A glutamate on one strand of the target sits between a pair of other glutamates and a loop asparagine, with an isoleucine, an arginine and a tyrosine close by. This site belongs to a DUF3006 domain-containing protein from Carnobacterium, and the binder is an antibody Fv. Every structure and outcome here is computed, and nothing has been measured.

Target sequence: MKVVLEEIENSIARLIPDDGQSPMYVLENELPKELQVGDVLELTYQRIDGKLIKSIQRLENEKEGRLKKMKEKRKALLNRTKK

Starting design: VH: QVQLVQSGAEVKKPGASVKVSCKASGYNIAEYIMNWMRQAPGQGLEWMGWILLHKDETTYADKFQGRVTFTLDTSISTAYMELSRLRSDDTAVYYCARDYIRDFPLLPAYWGQGTLVTVSS VL: DVVMTQSPLSLPVTLGQPASISCRSSQSLLDSNGLTYLHWYLQKPGQSPQLLIYLVSNRASGVPDRFSGSGSGTDFTLKISRVEAEDVGVYYCMQGLDNTATFGQGTKLEIK

In silico complex, binder last:
């Protein structure tokens, strides 16, 4: 699932899912190094032999791609409202 | 610099109500869970419940359901716990405690200094 | 309801020696998010409780590294590698799973 790093407070990271689900939490030391607020992550869970395995990977350039799409949508909206 | 400063000690008669205040500084009181606990003399800690204003969520421990009310006044950054129909076994030190991080149930971390409530006839 | 059981309830310790406190829950404290909601508190004489260890093994800010926590599922341990005079007080474990909380009975640590 894709999530956005919203905040790190007291070594606990708050992750916001794309699909509107409730915020998710992981320990800061479970995160890839050199993360910044607003970075997009892939978070997956697998249960193997009764153990919960958590995988967290940074999606490089996903943040930039989303910002580019938002900028294009805003520009198109502004052009439609002008006469 | 999270700080919680509670109101002073109170003496009440059985059947009365008490309202303990907890003034918060260093954060936005609406965004964090505020827990309430109590500790009878010589006894352990007992959780009473919590309130989270910005999500309009309140949880009371079953033992206190119907007798306790939690409120916040964000204009003065103050949380309140009101306990009604007091009995002698409600004699305790009452604590407020903010959770460690925003919206993260449950991890009480920053505690007030405690308020002694004595219920005697 | 989750029951939290601490052992021992009274723990006399010689200064400089290790100490160990056990906490057992009546059900697993592991959440579906992979976090285990078990915390440790110290209440020094005349003071409010203070957070020592959160989520089993993480030291809160300012807590000396002689304190460590371990465990999983239902069985948890707090260890003090070398007890100091300022460690005297009552230690509580607490579960915070499912938006509710339960404290253990407390373990009174004393210098003998």
């Amino acid at each position: 699932m894709k999530v956005v790093l919203e905040e790190i407070e007291n070594s606990i990271a708050r992750l916001i899912p794309d699909d509107g689900q409730s915020p998710m939490y992981v320990l800061e030391n479970e995160l890839p190094k050199e993360l910044q607020v607003g970075d997009v992550l892939e978070l997956t869970y697998q249960r193997i032999d009764g153990k919960l395995i958590k995988s967290i990977q940074r999606l490089e350039n996903e943040k930039e791609g989303r910002l580019k799409k938002m900028k294009e949508k805003r520009k198109a909206l502004l052009n439609r409202t002008k006469k | 610099q999270v700080q919680l400063v509670q109101s002073g000690a109170e003496v009440k008669k059985p059947g009365a109500s008490v309202k303990v205040s907890c003034k918060a500084s260093g954060y936005n009181i609406a965004e964090y869970i505020m827990n309430w606990m109590r500790q009878a003399p010589g006894q352990g800690l007992e959780w009473m419940g919590w309130i989270l204003l910005h999500k309009d969520e309140t949880t009371y421990a079953d033992k206190f359901q119907g007798r306790v009310t939690f409120t916040l006044d964000t204009s003065i950054s103050t949380a309140y716990m009101e306990l009604s129909r007091l009995r002698s076994d409600d004699t305790a030190v009452y604590y407020c405690a903010r959770d460690y991080i925003r919206d993260f149930p449950l991890l009480p971390a920053y505690w007030g200094q405690g308020t002694l409530v004595t219920v005697s006839s | 309801d989750v029951v939290m059981t601490q052992s021992p309830l009274s723990l006399p310790v010689t200064l400089g020696q290790p100490a160990s406190i056990s906490c057992r829950s009546s059900q697993s404290l592991l959440d579906s998010n992979g976090l285990t909601y078990l915390h440790w508190y110290l209440q020094k004489p005349g003071q409010s409780p203070q957070l020592l260890i959160y989520l089993v093994s993480n030291r809160a800010s300012g807590v000396p590294d002689r304190f460590s926590g371990s465990g999983s599922g239902t069985d948890f341990t707090l260890k003090i590698s070398r007890v100091e005079a300022e460690d005297v007080g009552v230690y509580y474990c607490m579960q915070g799973l499912d938006n509710t909380a339960t404290f253990g009975q407390g373990t009174k640590l004393e210098i003998k």

Numbering runs sequentially along each chain, not by an antibody scheme. That glutamate, target E9, forms a salt bridge with heavy-chain R98 and a hydrogen bond with heavy-chain Y32. Heavy-chain residues 100 to 104, in CDR-H3, lie across target N10, I12, R14 and Y25, while CDR-L1 reaches toward target L27 and K54. Each design is made from the best one so far, called the parent.

For this binder, heavy-chain Y100N with light-chain N33I is predicted to be binding-neutral. The asparagine keeps the tyrosine's contacts with target N10 and adds a hydrogen bond to it. The isoleucine retains a backbone hydrogen bond to target K54 and gains packing against M24 and Y45. Added contacts need not bring a net benefit, and the starting design remains the parent.

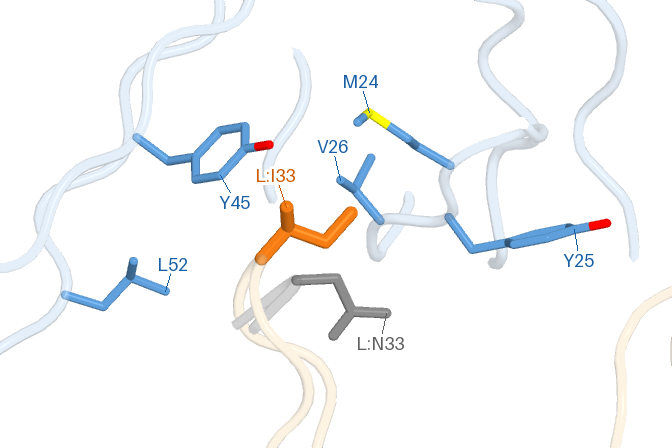
Light-chain N33I is shown near target M24 and Y45, with the old side chain gray, the new one orange and target residues blue. These views use one predicted model apiece and draw its polar contacts as dashes; some don't hold up in repeat predictions, and the text doesn't count them.

There is reason to expect that heavy-chain I101Y with heavy-chain D103Q makes binding much weaker. In the parent, I101 nestles among target E9, I12 and Y25, and D103 pairs with the positive charge of target R14. The variant cannot be placed reliably on the target. Crowding by the ring, loss of the charge or both could be responsible.

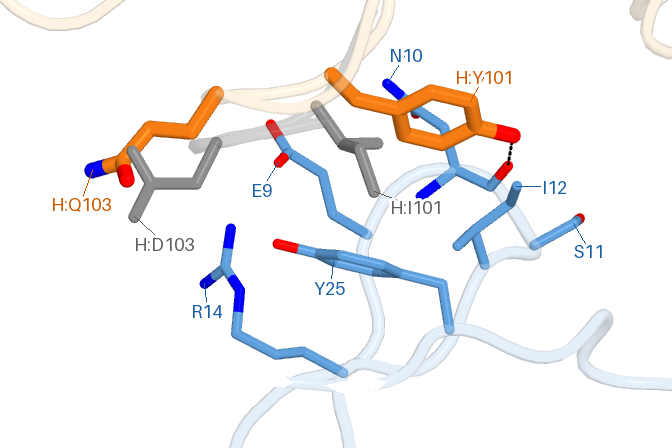
Heavy-chain I101Y and D103Q appear with target E9, I12, R14 and Y25.

Checked in silico, heavy-chain R98Y with heavy-chain R102L looks like a large downgrade. The parent's arginines engage the acidic stretch of the target, R98 bridging to E9 and R102 to E6 and E7. Neither replacement carries a charge, which may be why no dependable complex emerges.

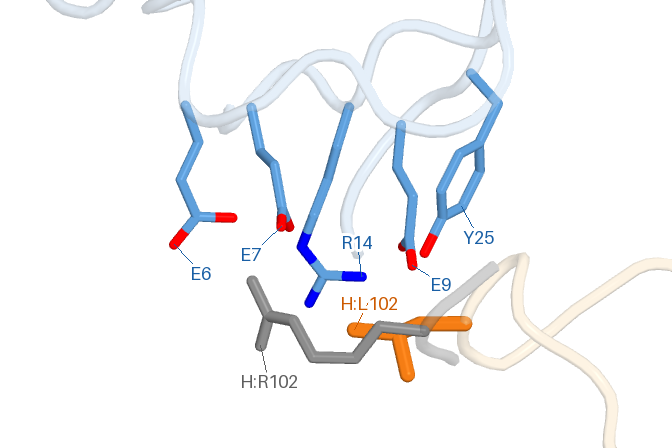
Heavy-chain R102L, laid onto the parent's pose, is shown with target E6, E7, E9 and R14.

Heavy-chain R102H with light-chain Y54T is predicted to hinder binding severely. Histidine is shorter than arginine and mostly neutral, so it is probably a poor partner for target E6 and E7. Light-chain Y54, a framework residue, hydrogen-bonds to the backbone of target N10 and rests against I12, and threonine lacks its reach. The variant's placement is too uncertain to show what survives.

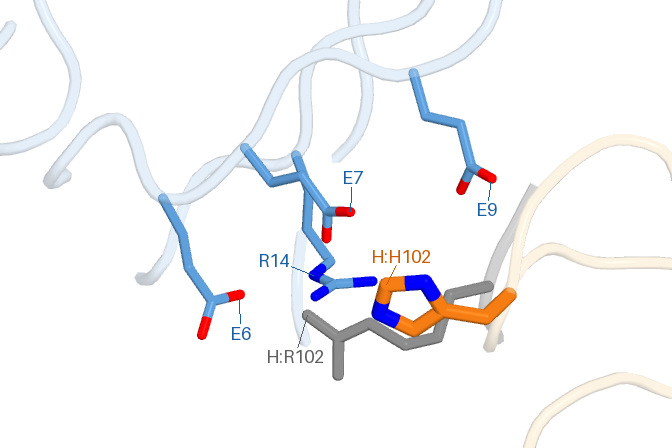
Heavy-chain R102H is drawn beside target E6, E7, E9 and R14.

We can expect light-chain L35A with light-chain Y54R to make binding far weaker. In the parent, L35 covers target Y25 and L27, and the Y54 ring covers target I12. Trimming one side chain and putting a charge on the other plausibly leaves these nonpolar surfaces poorly matched, though there is no trustworthy pose to confirm it.

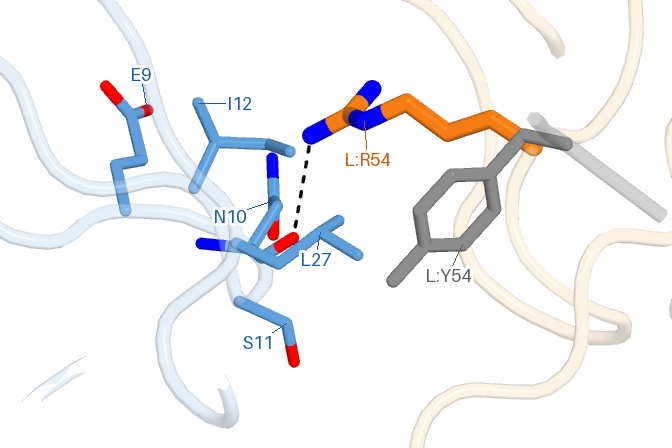
Light-chain Y54R is shown with target N10, S11, I12 and L27.

In silico, heavy-chain Y100F with light-chain G34L looks like an upgrade. Phenylalanine keeps the backbone hydrogen bond and packing at target N10, neither of which needs a hydroxyl, and also meets I12. Where the glycine only grazed target K54, leucine lies against L52, I53 and K54. Nearby, light-chain N33 gains a hydrogen bond to target Y45, while light-chain L35 loses touch with target L27. Extra nonpolar burial is a reasonable explanation, but the credit cannot be divided. Both substitutions carry forward in the new parent.

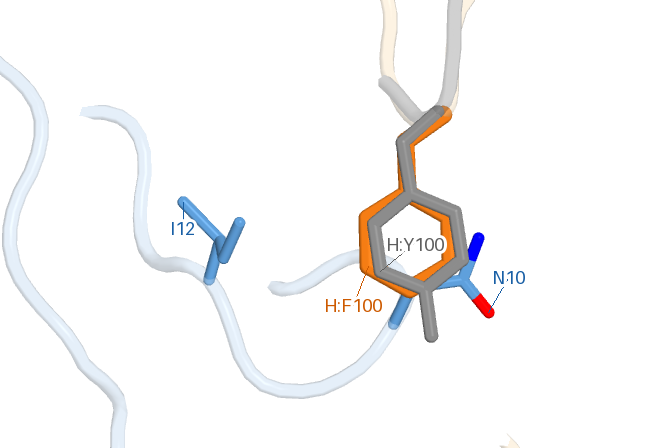
Heavy-chain Y100F appears beside target N10 and I12.

For this binder, heavy-chain I101Y with heavy-chain R102N is predicted to hinder binding greatly. Asparagine cannot reproduce the arginine's salt bridges to target E6 and E7, and tyrosine brings a large ring to the space among target E9, I12 and Y25. Either could account for the lack of a convincing pose.

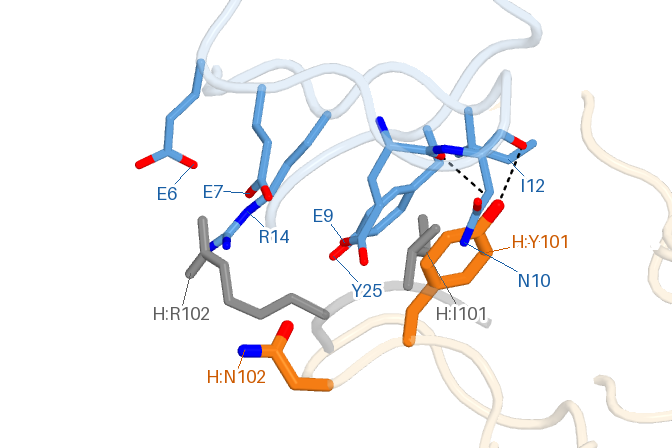
Heavy-chain I101Y and R102N are shown with target E6, E7, E9, I12 and Y25.

There is reason to expect that heavy-chain R98N with heavy-chain I101Y makes binding much weaker. The first removes the charge that pairs with target E9, and the second enlarges a side chain pressed against that same glutamate. Again the complex is unresolved. Tyrosine at 101 is a recurring suspect, although each time it accompanies the removal of a salt bridge.

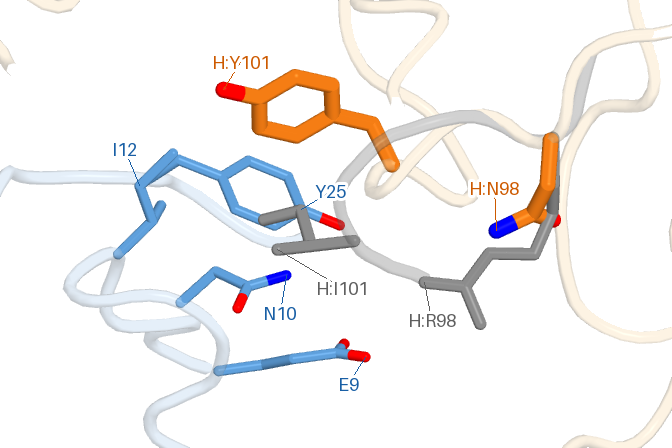
Heavy-chain I101Y and R98N, laid onto the parent's pose, appear with target E9, N10, I12 and Y25.

Checked in silico, heavy-chain R102Y with light-chain L34Q looks like a steep downgrade. The binder shifts on the target, so that position 102 leaves E6 and E7 and its tyrosine settles against target M24, L43 and Y45. The glutamine finds no lasting contact, whereas leucine covered target L52, I53 and K54. The shift suggests that the arginine's charge pairs help set where the binder sits.

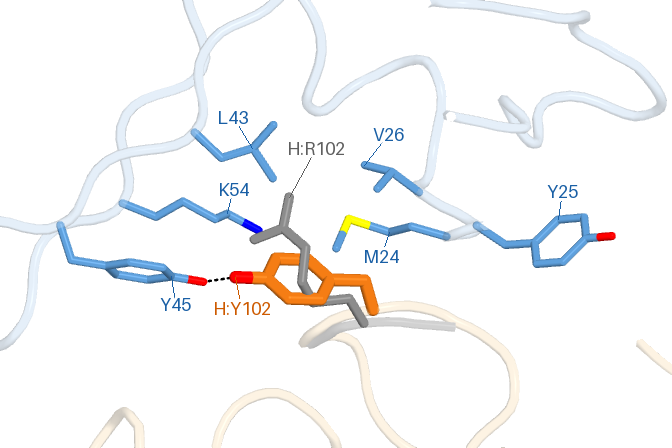
Heavy-chain R102Y is shown with target M24, Y25, L43 and Y45, with the parent laid onto the new pose.

Heavy-chain F100Y with heavy-chain I101G is predicted to hinder binding sharply. Tyrosine at 100 makes the same contacts with target N10 and I12 as phenylalanine does. Glycine, however, gives up the isoleucine's packing against target I12 and Y25 and only brushes E9. The contacts therefore point toward position 101, where glycine may both leave a gap and loosen the loop.

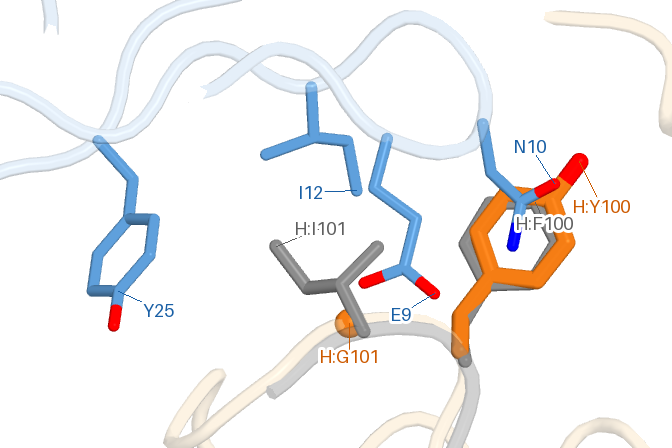
Heavy-chain F100Y and I101G are drawn with target E9, N10, I12 and Y25.

We can expect heavy-chain R98K with light-chain Y54H to make binding weaker. Lysine keeps the positive charge but no longer holds target E9, suggesting that arginine's reach and forked tip matter too. Histidine still leans on target I12 but loses the hydrogen bond to the N10 backbone. Both substitutions seem conservative, yet each drops a specific polar contact.

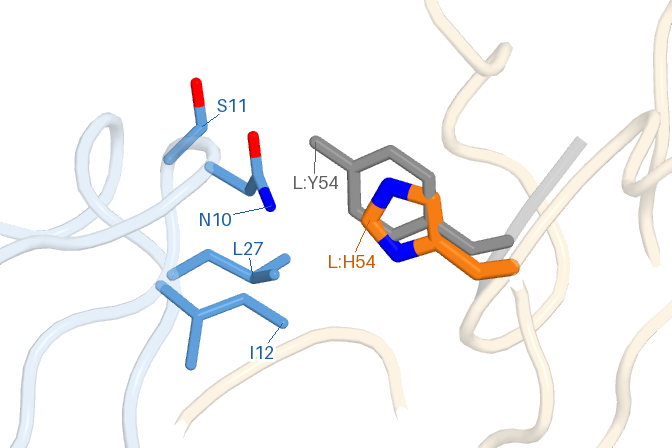
Light-chain Y54H appears with target N10, S11, I12 and L27.

In silico, heavy-chain I101V with light-chain D31N looks like an upgrade. Valine, branched like isoleucine but a carbon smaller, stays against target E9 and I12 while letting go of Y25. Light-chain position 31 has no persistent target contact before or after losing its charge. Elsewhere, light-chain L35 trades target Y25 for L27, and light-chain N33 loses its hydrogen bond to target Y45. These contacts do not explain the gain. Both substitutions carry forward, and this design becomes the parent.

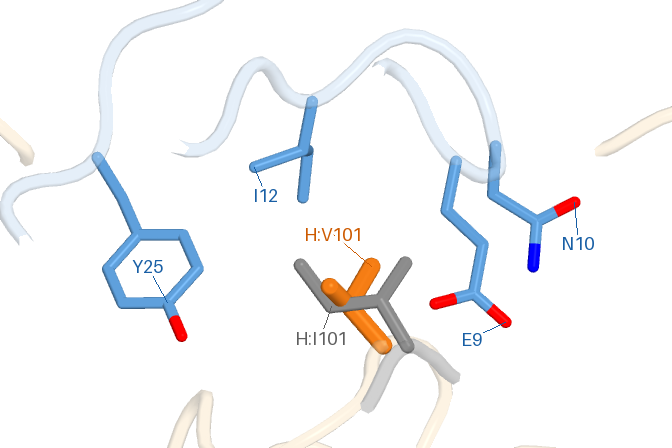
Heavy-chain I101V is shown among target E9, N10, I12 and Y25.

For this binder, heavy-chain I33G with light-chain N33D is predicted to be binding-neutral. Heavy-chain position 33 does not steadily engage the target in either form. The light-chain aspartate keeps the hydrogen bond to target K54, as one might expect of a bond made through the backbone. Heavy-chain D103 loses its salt bridge to target R14, while heavy-chain R102 gains a backbone hydrogen bond to that residue. The parent is unchanged.

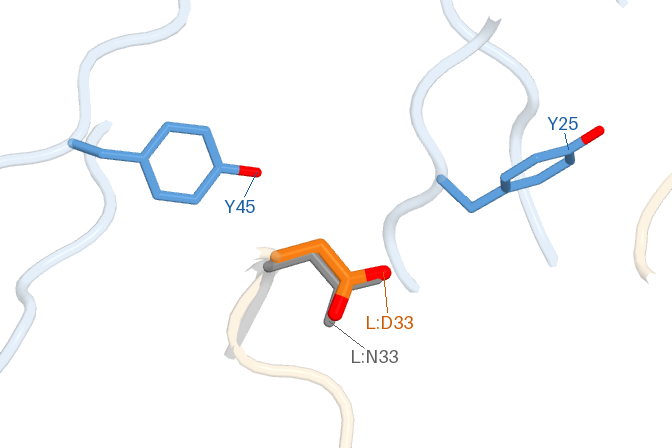
Light-chain N33D is drawn near target Y25 and Y45.

There is reason to expect that heavy-chain V101Y with light-chain L34G makes binding far weaker. Glycine removes a side chain that now spans target Y45, L52, I53 and K54, and tyrosine replaces the compact valine against target E9 and I12. No reliable pose results. Because the starting design docks with that same glycine, the tyrosine is the likelier reason for losing the pose.

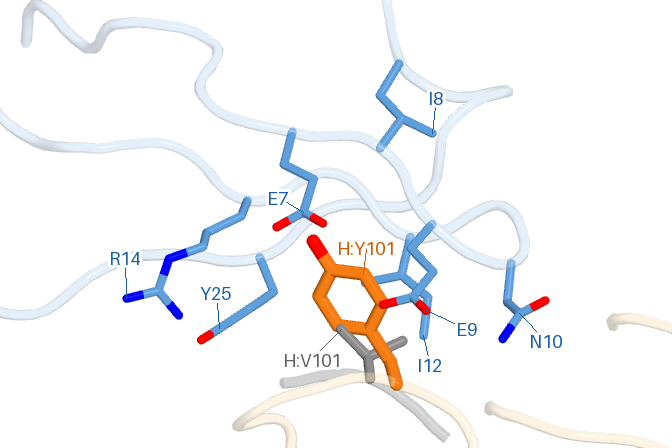
Heavy-chain V101Y appears with target E9, I12, R14 and Y25.

Checked in silico, heavy-chain F100Q with light-chain L34Y looks like a major downgrade. Glutamine adds a hydrogen bond to the backbone of target N10 but abandons I12. Tyrosine keeps target Y45 and L52 but misses I53 and K54. The salt bridges from heavy-chain R98 to target E9 and from heavy-chain R102 to target E6 also disappear, as does R102's backbone hydrogen bond to target Y25. Poorer local packing may thus unsettle the wider interface.

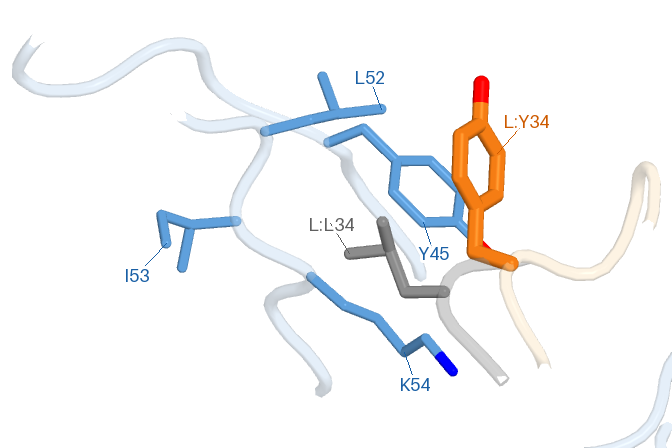
Light-chain L34Y is shown with target Y45, L52, I53 and K54.

Light-chain Y54M with light-chain N58W is predicted to hinder binding severely. Methionine keeps neither the tyrosine's hydrogen bond to the target N10 backbone nor its packing against I12. Tryptophan retains the asparagine's contact with target L27 and adds S11. That extra surface may fail to offset the lost tyrosine, or the bulky ring may carry a cost of its own.

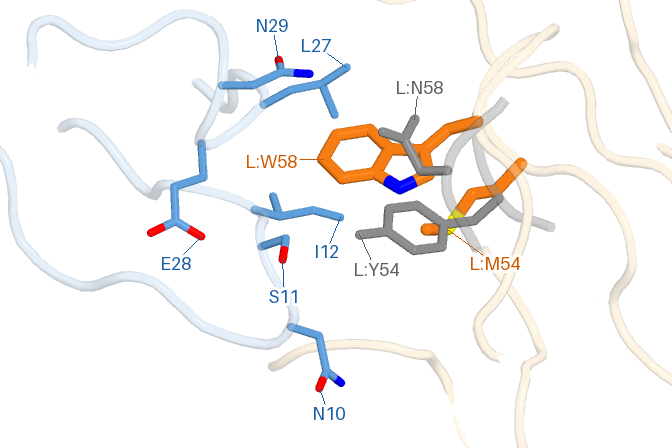
Light-chain N58W and Y54M appear with target N10, S11, I12 and L27.

The best design overall combines heavy-chain Y100F and I101V with light-chain D31N and G34L. It is predicted to bind far better than the starting design, although confidence in its modelled interface is only moderate.

Final design: VH: QVQLVQSGAEVKKPGASVKVSCKASGYNIAEYIMNWMRQAPGQGLEWMGWILLHKDETTYADKFQGRVTFTLDTSISTAYMELSRLRSDDTAVYYCARDFVRDFPLLPAYWGQGTLVTVSS VL: DVVMTQSPLSLPVTLGQPASISCRSSQSLLNSNLLTYLHWYLQKPGQSPQLLIYLVSNRASGVPDRFSGSGSGTDFTLKISRVEAEDVGVYYCMQGLDNTATFGQGTKLEIK

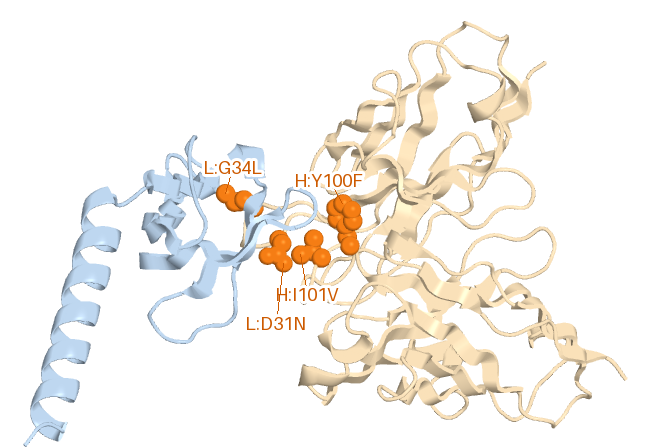
The whole final complex is shown with the target pale blue, the binder pale orange and the side chains that differ from the start as orange spheres.

The predictions favor a binder that meets this target's glutamates with arginines: heavy-chain R98 for E9, and heavy-chain R102 for E6 and E7. Between them, they favor phenylalanine at heavy-chain 100, over target N10 and I12, and a compact, branched nonpolar residue at heavy-chain 101, against target E9 and I12. Heavy-chain D103 and F104 extend the modelled interface across target R14 and Y25. Light-chain 54 fares best as tyrosine, which both covers target I12 and hydrogen-bonds to the N10 backbone, and light-chain 34 as leucine, against target Y45, L52, I53 and K54.

The predictions disfavor replacing either arginine, even with lysine at heavy-chain 98, putting tyrosine or glycine at heavy-chain 101, and giving up light-chain Y54 or L34. Every substitution here comes paired with another, so these preferences are inferences, firmest where several designs agree.